The target was dTDP-4-dehydrorhamnose 3,5-epimerase from Cyanobacteriota: MVIQAVATPLAGLVELRSTAFTDGRGSFLNAFRLEEMHAWWGHRAVHQINVSRTERVGAIRGLHGQQGPTPEAKLVRCLRGRVFDVAVDVRPGSSTRGQWRSLELTPEAGNAWLIPEGVLHGFQVLEAGSELLYVHSAPYRPGDQVGVVWNDPELAIAWPLPALDLSQRDQQLPLLAAL

The starting design was a 94-residue minibinder: MIEVEFKIHENNGKKRGRLLIKDGDFRYSLIFTPNNKIDVYVLDEKTGKVKSLEMDGEKTTIEELAKDPEFYAKYYLEKLKNGEYKEVIFSYLD

Folding the sequences together gives this model.
């Protein structure tokens, strides 16, 4: 199986596409194979793998990351449904700081994206009950969590739908200017 | 009667005009891109299904949208109703 990569202007942010094997019984997709991911994942560990399910169309989660002593990269893949997925560069000194990129993640596209350390992640649900798979390079450290509020006016993220089901935490995240 | 909101989004030096439209059980997001295309999301609130569509931007400018967003909302909704679009999967990687 061959993973195809699409680079972005944000250093280390890469879309990865896998082709599912399909027959009359169904399909099989390799979600993560370290040997083939080596060029992009590098020497990072895999500390945890999580699956989230978000029920309501229009729901937004983010924008989140982990920085400081335990910085985190992640691979994000949609297992069911469809999401508008966003990555935001907040790295100090980055020539692309304050820029964002987005893509739709779906099981049909077989795509994922590798979000490097210092890049925040968020998404909006486009299909009810969407499920995301996360491969994390670091352990969860609540004190190292960072974020930017979803509707930051400098970011001006073009969310496809009206925002719904925002947590209190996500609504209270700081503006980019406060980082 | 439709409800229309107009916004301007700017990232990476590129501006996008956006019309947010509610018409009965449907919500539309029309994003006017610098490449003279309109990225369209359509939510059917009864079914919860969302479609991603692409339309010709017809050289509509952000200034024109800002001056009369209700006119352009009605204009482009009529084109959607007439099938003047392509179904797509959007990516803003560049």
């Amino acid at each position: 199986m061959v993973i195809q990569a699409v680079a972005t202007p944000l250093a280390g942010l890469v879309e990865l596409r896998s082709t599912a094997f399909t027959d009359g019984r169904g399909s099989f997709l390799n979600a993560f194979r370290l040997e083939e991911m080596h060029a992009w994942w590098g020497h990072r560990a895999v500390h945890q793998i999580n699956v989230s399910r978000t029920e309501r169309v229009g729901a937004i989660r983010g924008l989140h990351g982990q920085q400081g002593p335990t910085p985190e990269a992640k691979l994000v893949r949609c297992l069911r449904g469809r999401v508008f997925d966003v990555a935001v560069d907040v790295r100090p000194g980055s020539s692309t700081r304050g820029q964002w990129r987005s893509l739709e993640l779906t099981p049909e596209a077989g795509n994922a994206w590798l979000i490097p350390e210092g890049v925040l992640h968020g998404f909006q649900v486009l299909e009810a009950g969407s499920e995301l798979l996360y491969v994390h390079s670091a352990p969860y450290r609540p004190g190292d969590q960072v974020g930017v509020v979803w509707n930051d006016p400098e970011l001006a993220i073009a969310w496809p739908l009206p925002a719904l089901d925002l947590s209190q935490r996500d609504q209270q995240l700081p503006l980019l200017a406060a980082l | 009667m439709i409800e229309v909101e107009f916004k301007i989004h700017e990232n990476n030096g590129k501006k996008r005009g956006r019309l947010l439209i509610k018409d009965g059980d449907f919500r539309y997001s029309l994003i006017f891109t610098p490449n003279n295309k309109i990225d369209v999301y359509v939510l059917d609130e009864k079914t919860g299904k969302v479609k991603s569509l692409e339309m010709d931007g017809e050289k509509t400018t952000i200034e024109e949208l800002a001056k009369d967003p209700e006119f352009y909302a009605k204009y482009y909704l009529e084109k959607l109703k007439n099938g003047e679009y392509k179904e797509v999967i959007f990516s803003y990687l560049d």

All the structures and binding effects we will discuss were computed, and none was measured.

Let us begin with the site, which had two main parts. Along an exposed strand, target Ser102 and Glu104 made backbone hydrogen bonds with binder Tyr92 and Phe90, respectively. Nearby, the target loop around Ala156 to Pro160 offered its backbone to the binder's His9, Arg18 and Ser29. Each design was compared with the best so far, which we will call the reference.

## Design 1

When Phe90→His + Tyr92→Phe + Asp94→Pro was modelled, the complex was greatly stabilized. His90 kept the backbone pairing with target Glu104 and also rested against that residue. Phe92 stayed paired with target Ser102 and settled against Trp100 and Arg101, a surface that may suit a ring without a hydroxyl. Pro94, like the aspartate, hardly reached the target. We cannot divide the credit, and all three substitutions entered the reference.

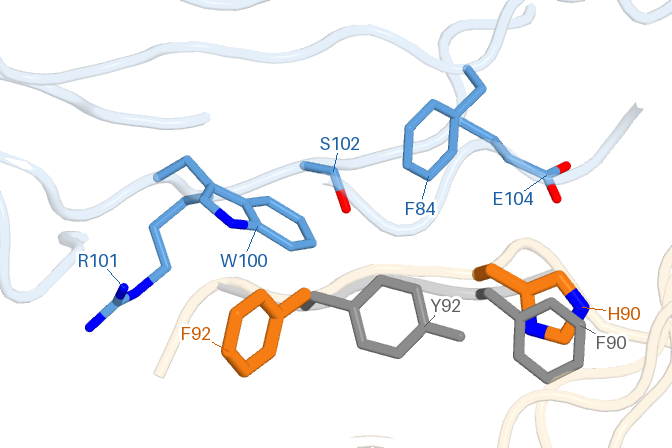
Tyr92→Phe and Phe90→His, with old side chains gray, new ones orange and target residues, including Trp100, Arg101 and Glu104, blue. These views use one predicted model apiece and draw its polar contacts as dashes; the text counts only contacts that most of the models share.

## Design 2

When Leu93→Phe was introduced, predicted binding weakened. Leucine, in the binder's tail, had nestled among target Val6, Thr8, Glu15, Leu103 and Trp113, with its backbone bonded to Arg101. Phenylalanine only grazed the target strand, suggesting that its rigid ring did not fit that niche.

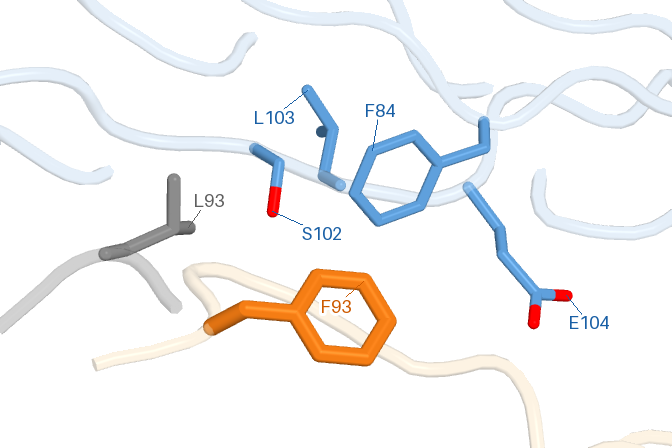
Leu93→Phe near target Ser102 and Leu103, with the old binder superimposed on the new pose.

## Design 3

Val50→Leu likely made a much poorer binder. Valine, on the binder's fifth strand, had touched target Leu126 and bonded through its backbone to Arg82. With leucine, no reliable arrangement of the complex emerged, so the contacts could not explain the loss.

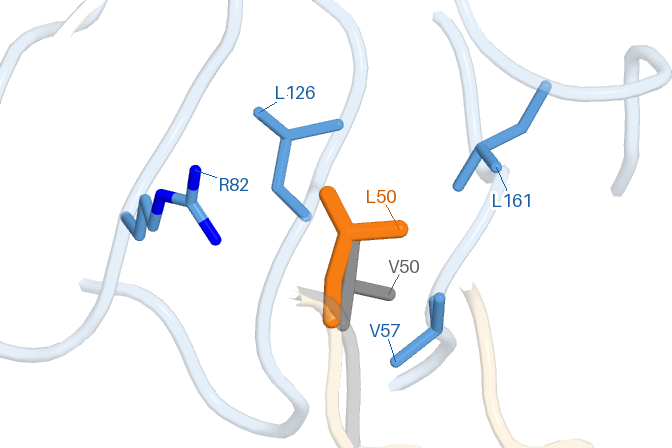
Val50→Leu beside target Val57, Arg82, Leu126 and Leu161.

## Design 4

According to the prediction, Tyr41→Asn + His90→Lys + Leu93→Phe probably lowered affinity sharply. Tyr41, on the fourth strand, had covered target Leu126 and Pro160, a nonpolar patch that a small amide would presumably cover poorly. His90 at target Glu104 and Leu93 in its niche were replaced too. The binder's placement became uncertain, and no single substitution could take the blame.

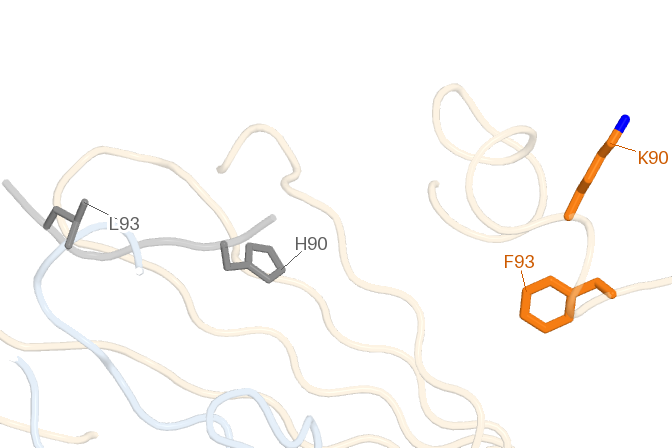
Leu93→Phe and His90→Lys, with the old binder overlaid on the new pose and no target residue near enough to draw.

## Design 5

The Glu10→Ile + Leu43→Val + Pro94→Val variant, modelled with the target, seemed a far weaker binder. Position 10 on the first strand and position 94 at the tail remained peripheral, while Val43 actually made closer contact with target Leu161 than leucine had. These contacts did not account for the decline.

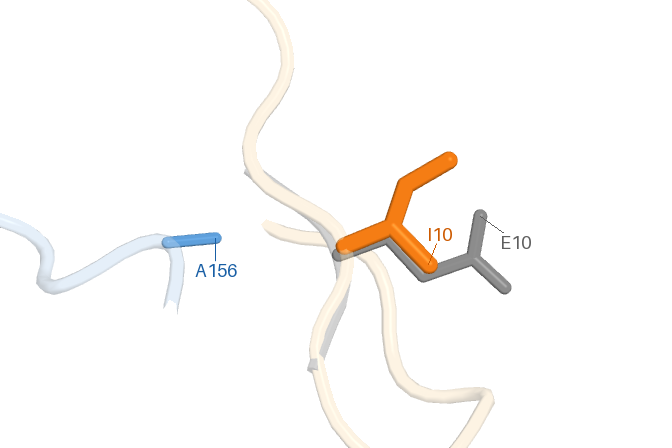
Glu10→Ile beside target Ala156.

## Design 6

Next came Asn11→His + Ser91→Val + Leu93→Glu, which greatly diminished predicted binding. Asn11, on the first strand, had hydrogen-bonded to the backbone of target Gly98, Glu154 and Leu155, and Ser91 had touched target Leu103. The variant had no dependable pose. Losing the amide or putting a charge into leucine's largely nonpolar niche could each have contributed.

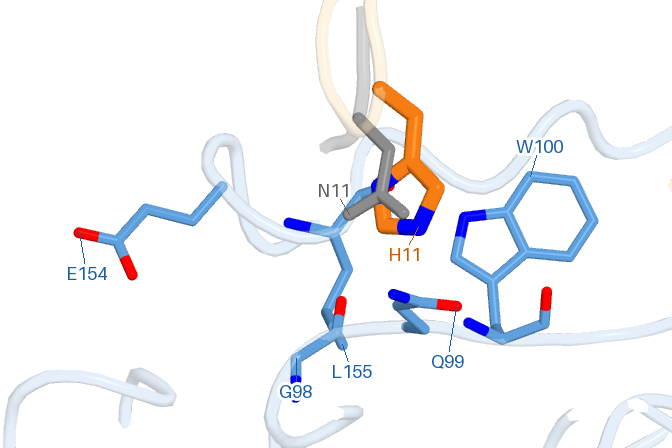
Asn11→His among target Gly98, Trp100, Glu154 and Leu155.

## Design 7

When His90→Pro was modelled, the complex was destabilized. Histidine had paired the binder's sixth strand with target Glu104, whereas proline merely brushed that residue. Proline lacks a backbone amide hydrogen and fits strands poorly, which plausibly explained the lost pairing.

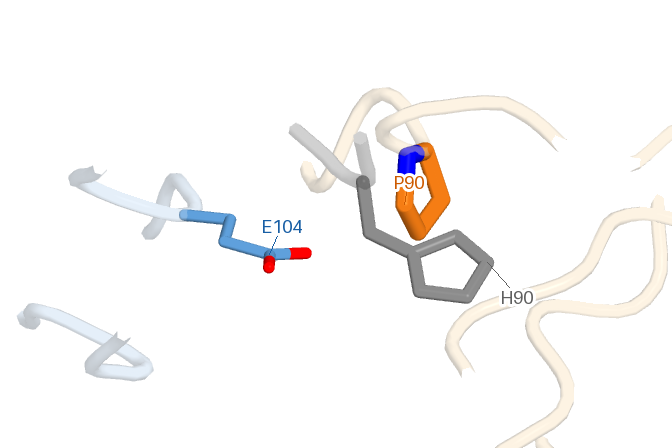
His90→Pro opposite target Glu104.

## Design 8

With His9→Val + Lys51→Gln + Phe92→Gln, expected binding fell steeply. Val9 still touched target Ala158 but lost histidine's hydrogen bond to the Ala156 backbone. Gln92 kept the strand pairing but gave up the ring's contacts with target Trp100 and Arg101. Position 51 stayed marginal, while binder Asn11 lost its bonds to the target backbone. Any of these losses might have mattered, and design 1 remained the reference.

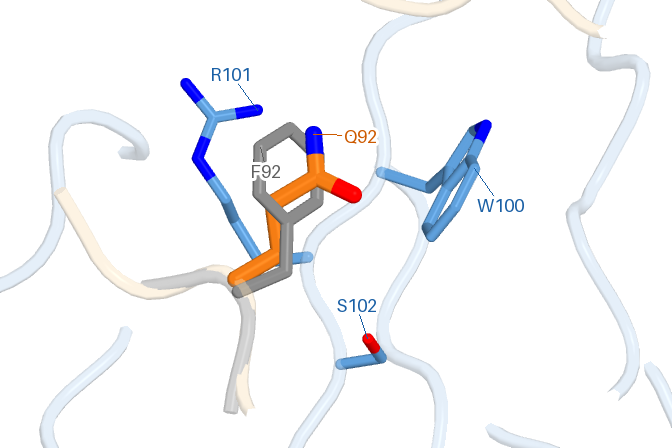
Phe92→Gln beside target Trp100, Arg101 and Ser102.

## Design 9

Arg18→Gln likely made a better binder, by the calculation. On the second strand, glutamine bonded to the backbone of target Trp159 just as arginine had. Perhaps a shorter, neutral side chain made that bond at less cost, although the contacts showed no clear gain: binder His9 traded its hydrogen bond to target Ala156 for simple contact. This design became the reference.

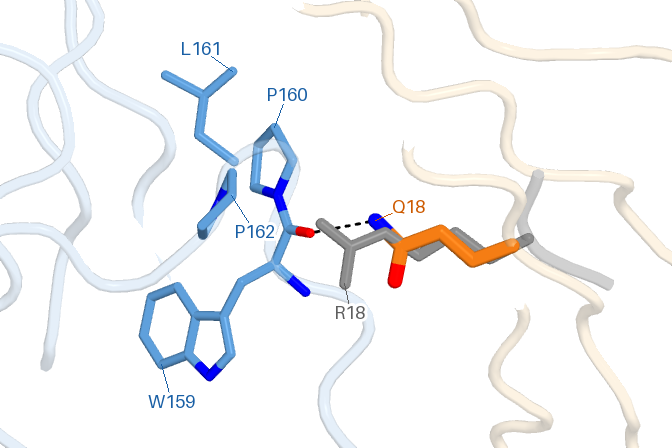
Arg18→Gln along the target loop from Trp159 to Pro162.

## Design 10

In the model, Glu10→Ile + Ile31→Ser + His90→Lys probably lowered affinity. Position 10 stayed peripheral, and Lys90 preserved the contacts with target Glu104. On the third strand, however, Ser31 lost isoleucine's contact with target Ala158. That missing nonpolar surface was a plausible cause, though it was never tested alone.

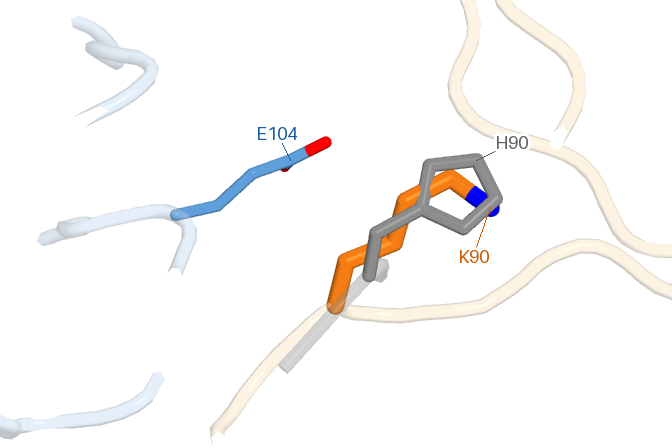
His90→Lys opposite target Glu104.

## Design 11

The modelled Glu10→Asp + Arg16→Lys + Ser29→Val variant appeared to bind far more weakly. Glu10 had been marginal, but Arg16 had leaned on target Trp100, and Ser29 had bonded to the backbone of target Pro160. Valine has no hydroxyl for that bond, although without a trustworthy pose this explanation remained tentative.

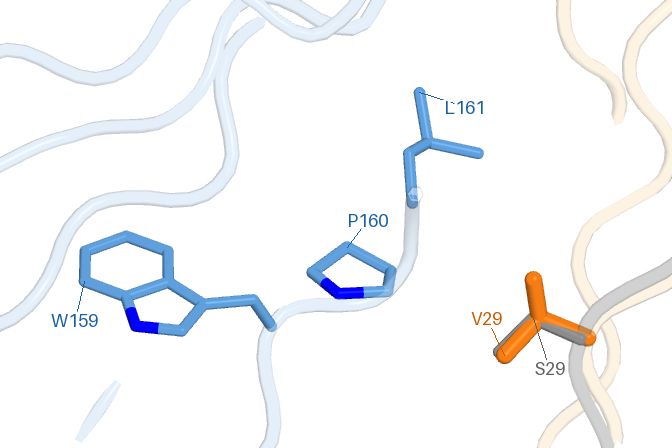
Ser29→Val near target Trp159, Pro160 and Leu161.

## Design 12

We turn to Ser29→Val + Ser91→Glu + Leu93→Gln, which severely diminished computed binding. Again the hydroxyl facing target Pro160 was removed, and again the binder could not be placed reliably. Ser91 and Leu93 only skimmed the target in this reference, but their replacements could also have contributed.

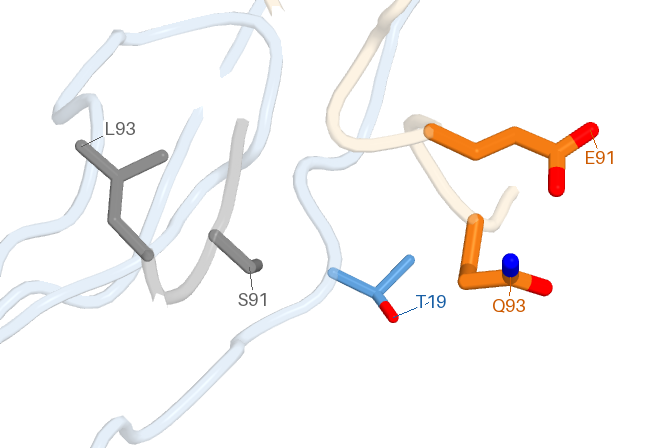
Leu93→Gln and Ser91→Glu with target Thr19, the old binder superimposed on the new pose.

## Design 13

When His9→Trp was modelled, the complex was strongly destabilized. Both rings lay against target Ala156 and Ala158, while binder Asn11 lost contact with target Trp100. The larger ring may have disturbed the first strand's fit, but such modest changes hardly explained so large a drop.

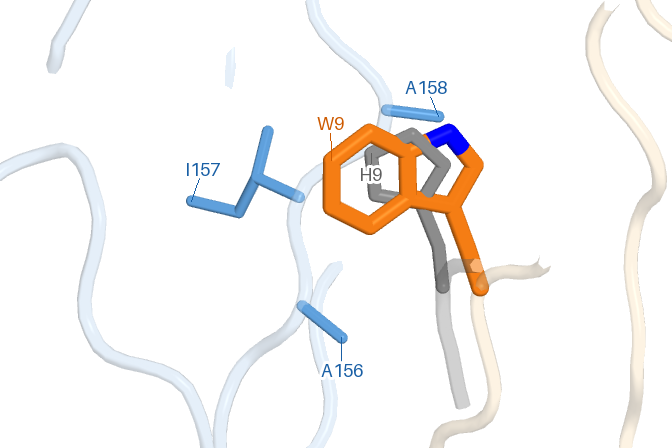
His9→Trp beside target Ala156, Ile157 and Ala158.

## Design 14

When Val50→Gln was introduced, predicted binding improved. Glutamine kept the contact with target Leu126 and bonded to Arg82 through its side chain, where valine had used its backbone. Binder Ser52 lost its own bond to Arg82, while His90 gained a side-chain bond to target Glu104. Since leucine had fared badly here, the benefit probably came from the polar amide rather than added size alone. Gln50 joined the reference.

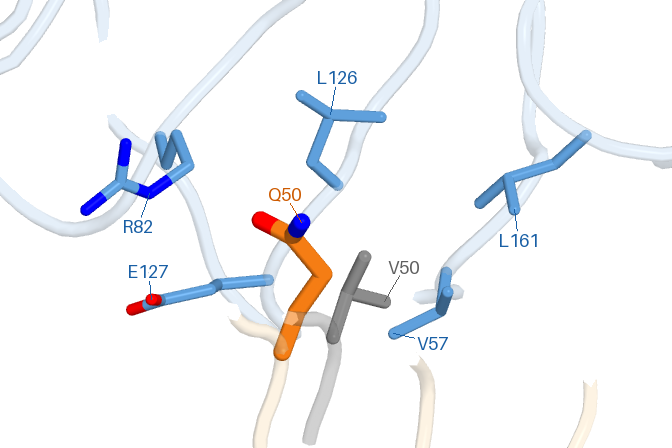
Val50→Gln among target Val57, Arg82, Leu126 and Glu127.

## Design 15

His90→Asn was predicted to give a much poorer binder. Histidine had engaged target Glu104 through both backbone and side chain. Asparagine held no lasting contact, and binder Ser91 and Phe92 lost their packing against the target too, suggesting that the sixth strand had loosened.

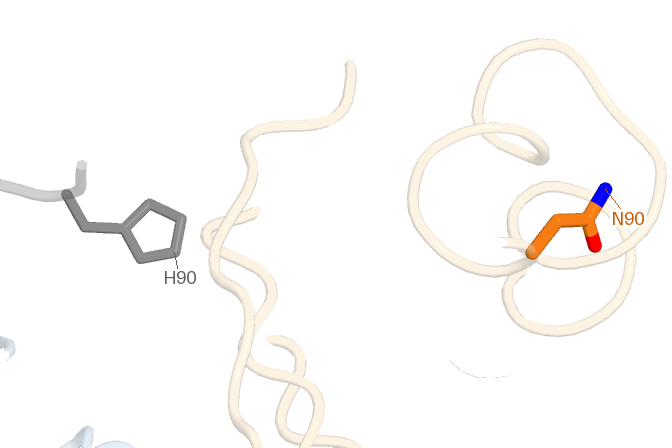
His90→Asn, with the old binder overlaid on the new pose and no target residue within drawing range.

## What the target favored

The best was design 14, predicted to bind far better than the start, with a confidently modelled interface. It carried Arg18→Gln + Val50→Gln + Phe90→His + Tyr92→Phe + Asp94→Pro.

Its sequence was: MIEVEFKIHENNGKKRGQLLIKDGDFRYSLIFTPNNKIDVYVLDEKTGKQKSLEMDGEKTTIEELAKDPEFYAKYYLEKLKNGEYKEVIHSFLP

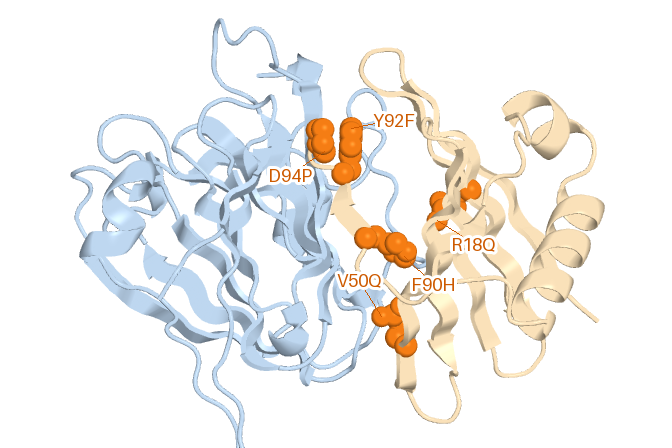
The final complex, with the target pale blue, the binder pale orange and the substituted side chains as orange spheres.

So what should we take away? The predictions favored a binder strand paired with target Ser102 and Glu104, carrying histidine at 90 and phenylalanine at 92, followed by leucine at 93 for the largely nonpolar niche. They favored polar side chains that reached exposed target backbone, namely Asn11, Gln18 and Ser29, and glutamine at 50 to meet target Arg82. Binder His9, Ile31 and Tyr41 covered the target's surface around Ala158 and Pro160.

Single substitutions argued against tryptophan at 9, leucine at 50, proline or asparagine at 90, and phenylalanine at 93. Less certainly, because the changes came in groups, the predictions also discouraged replacing Asn11, removing the hydroxyl at 29, or putting polar side chains in place of the packing residues at 31, 41, 92 and 93.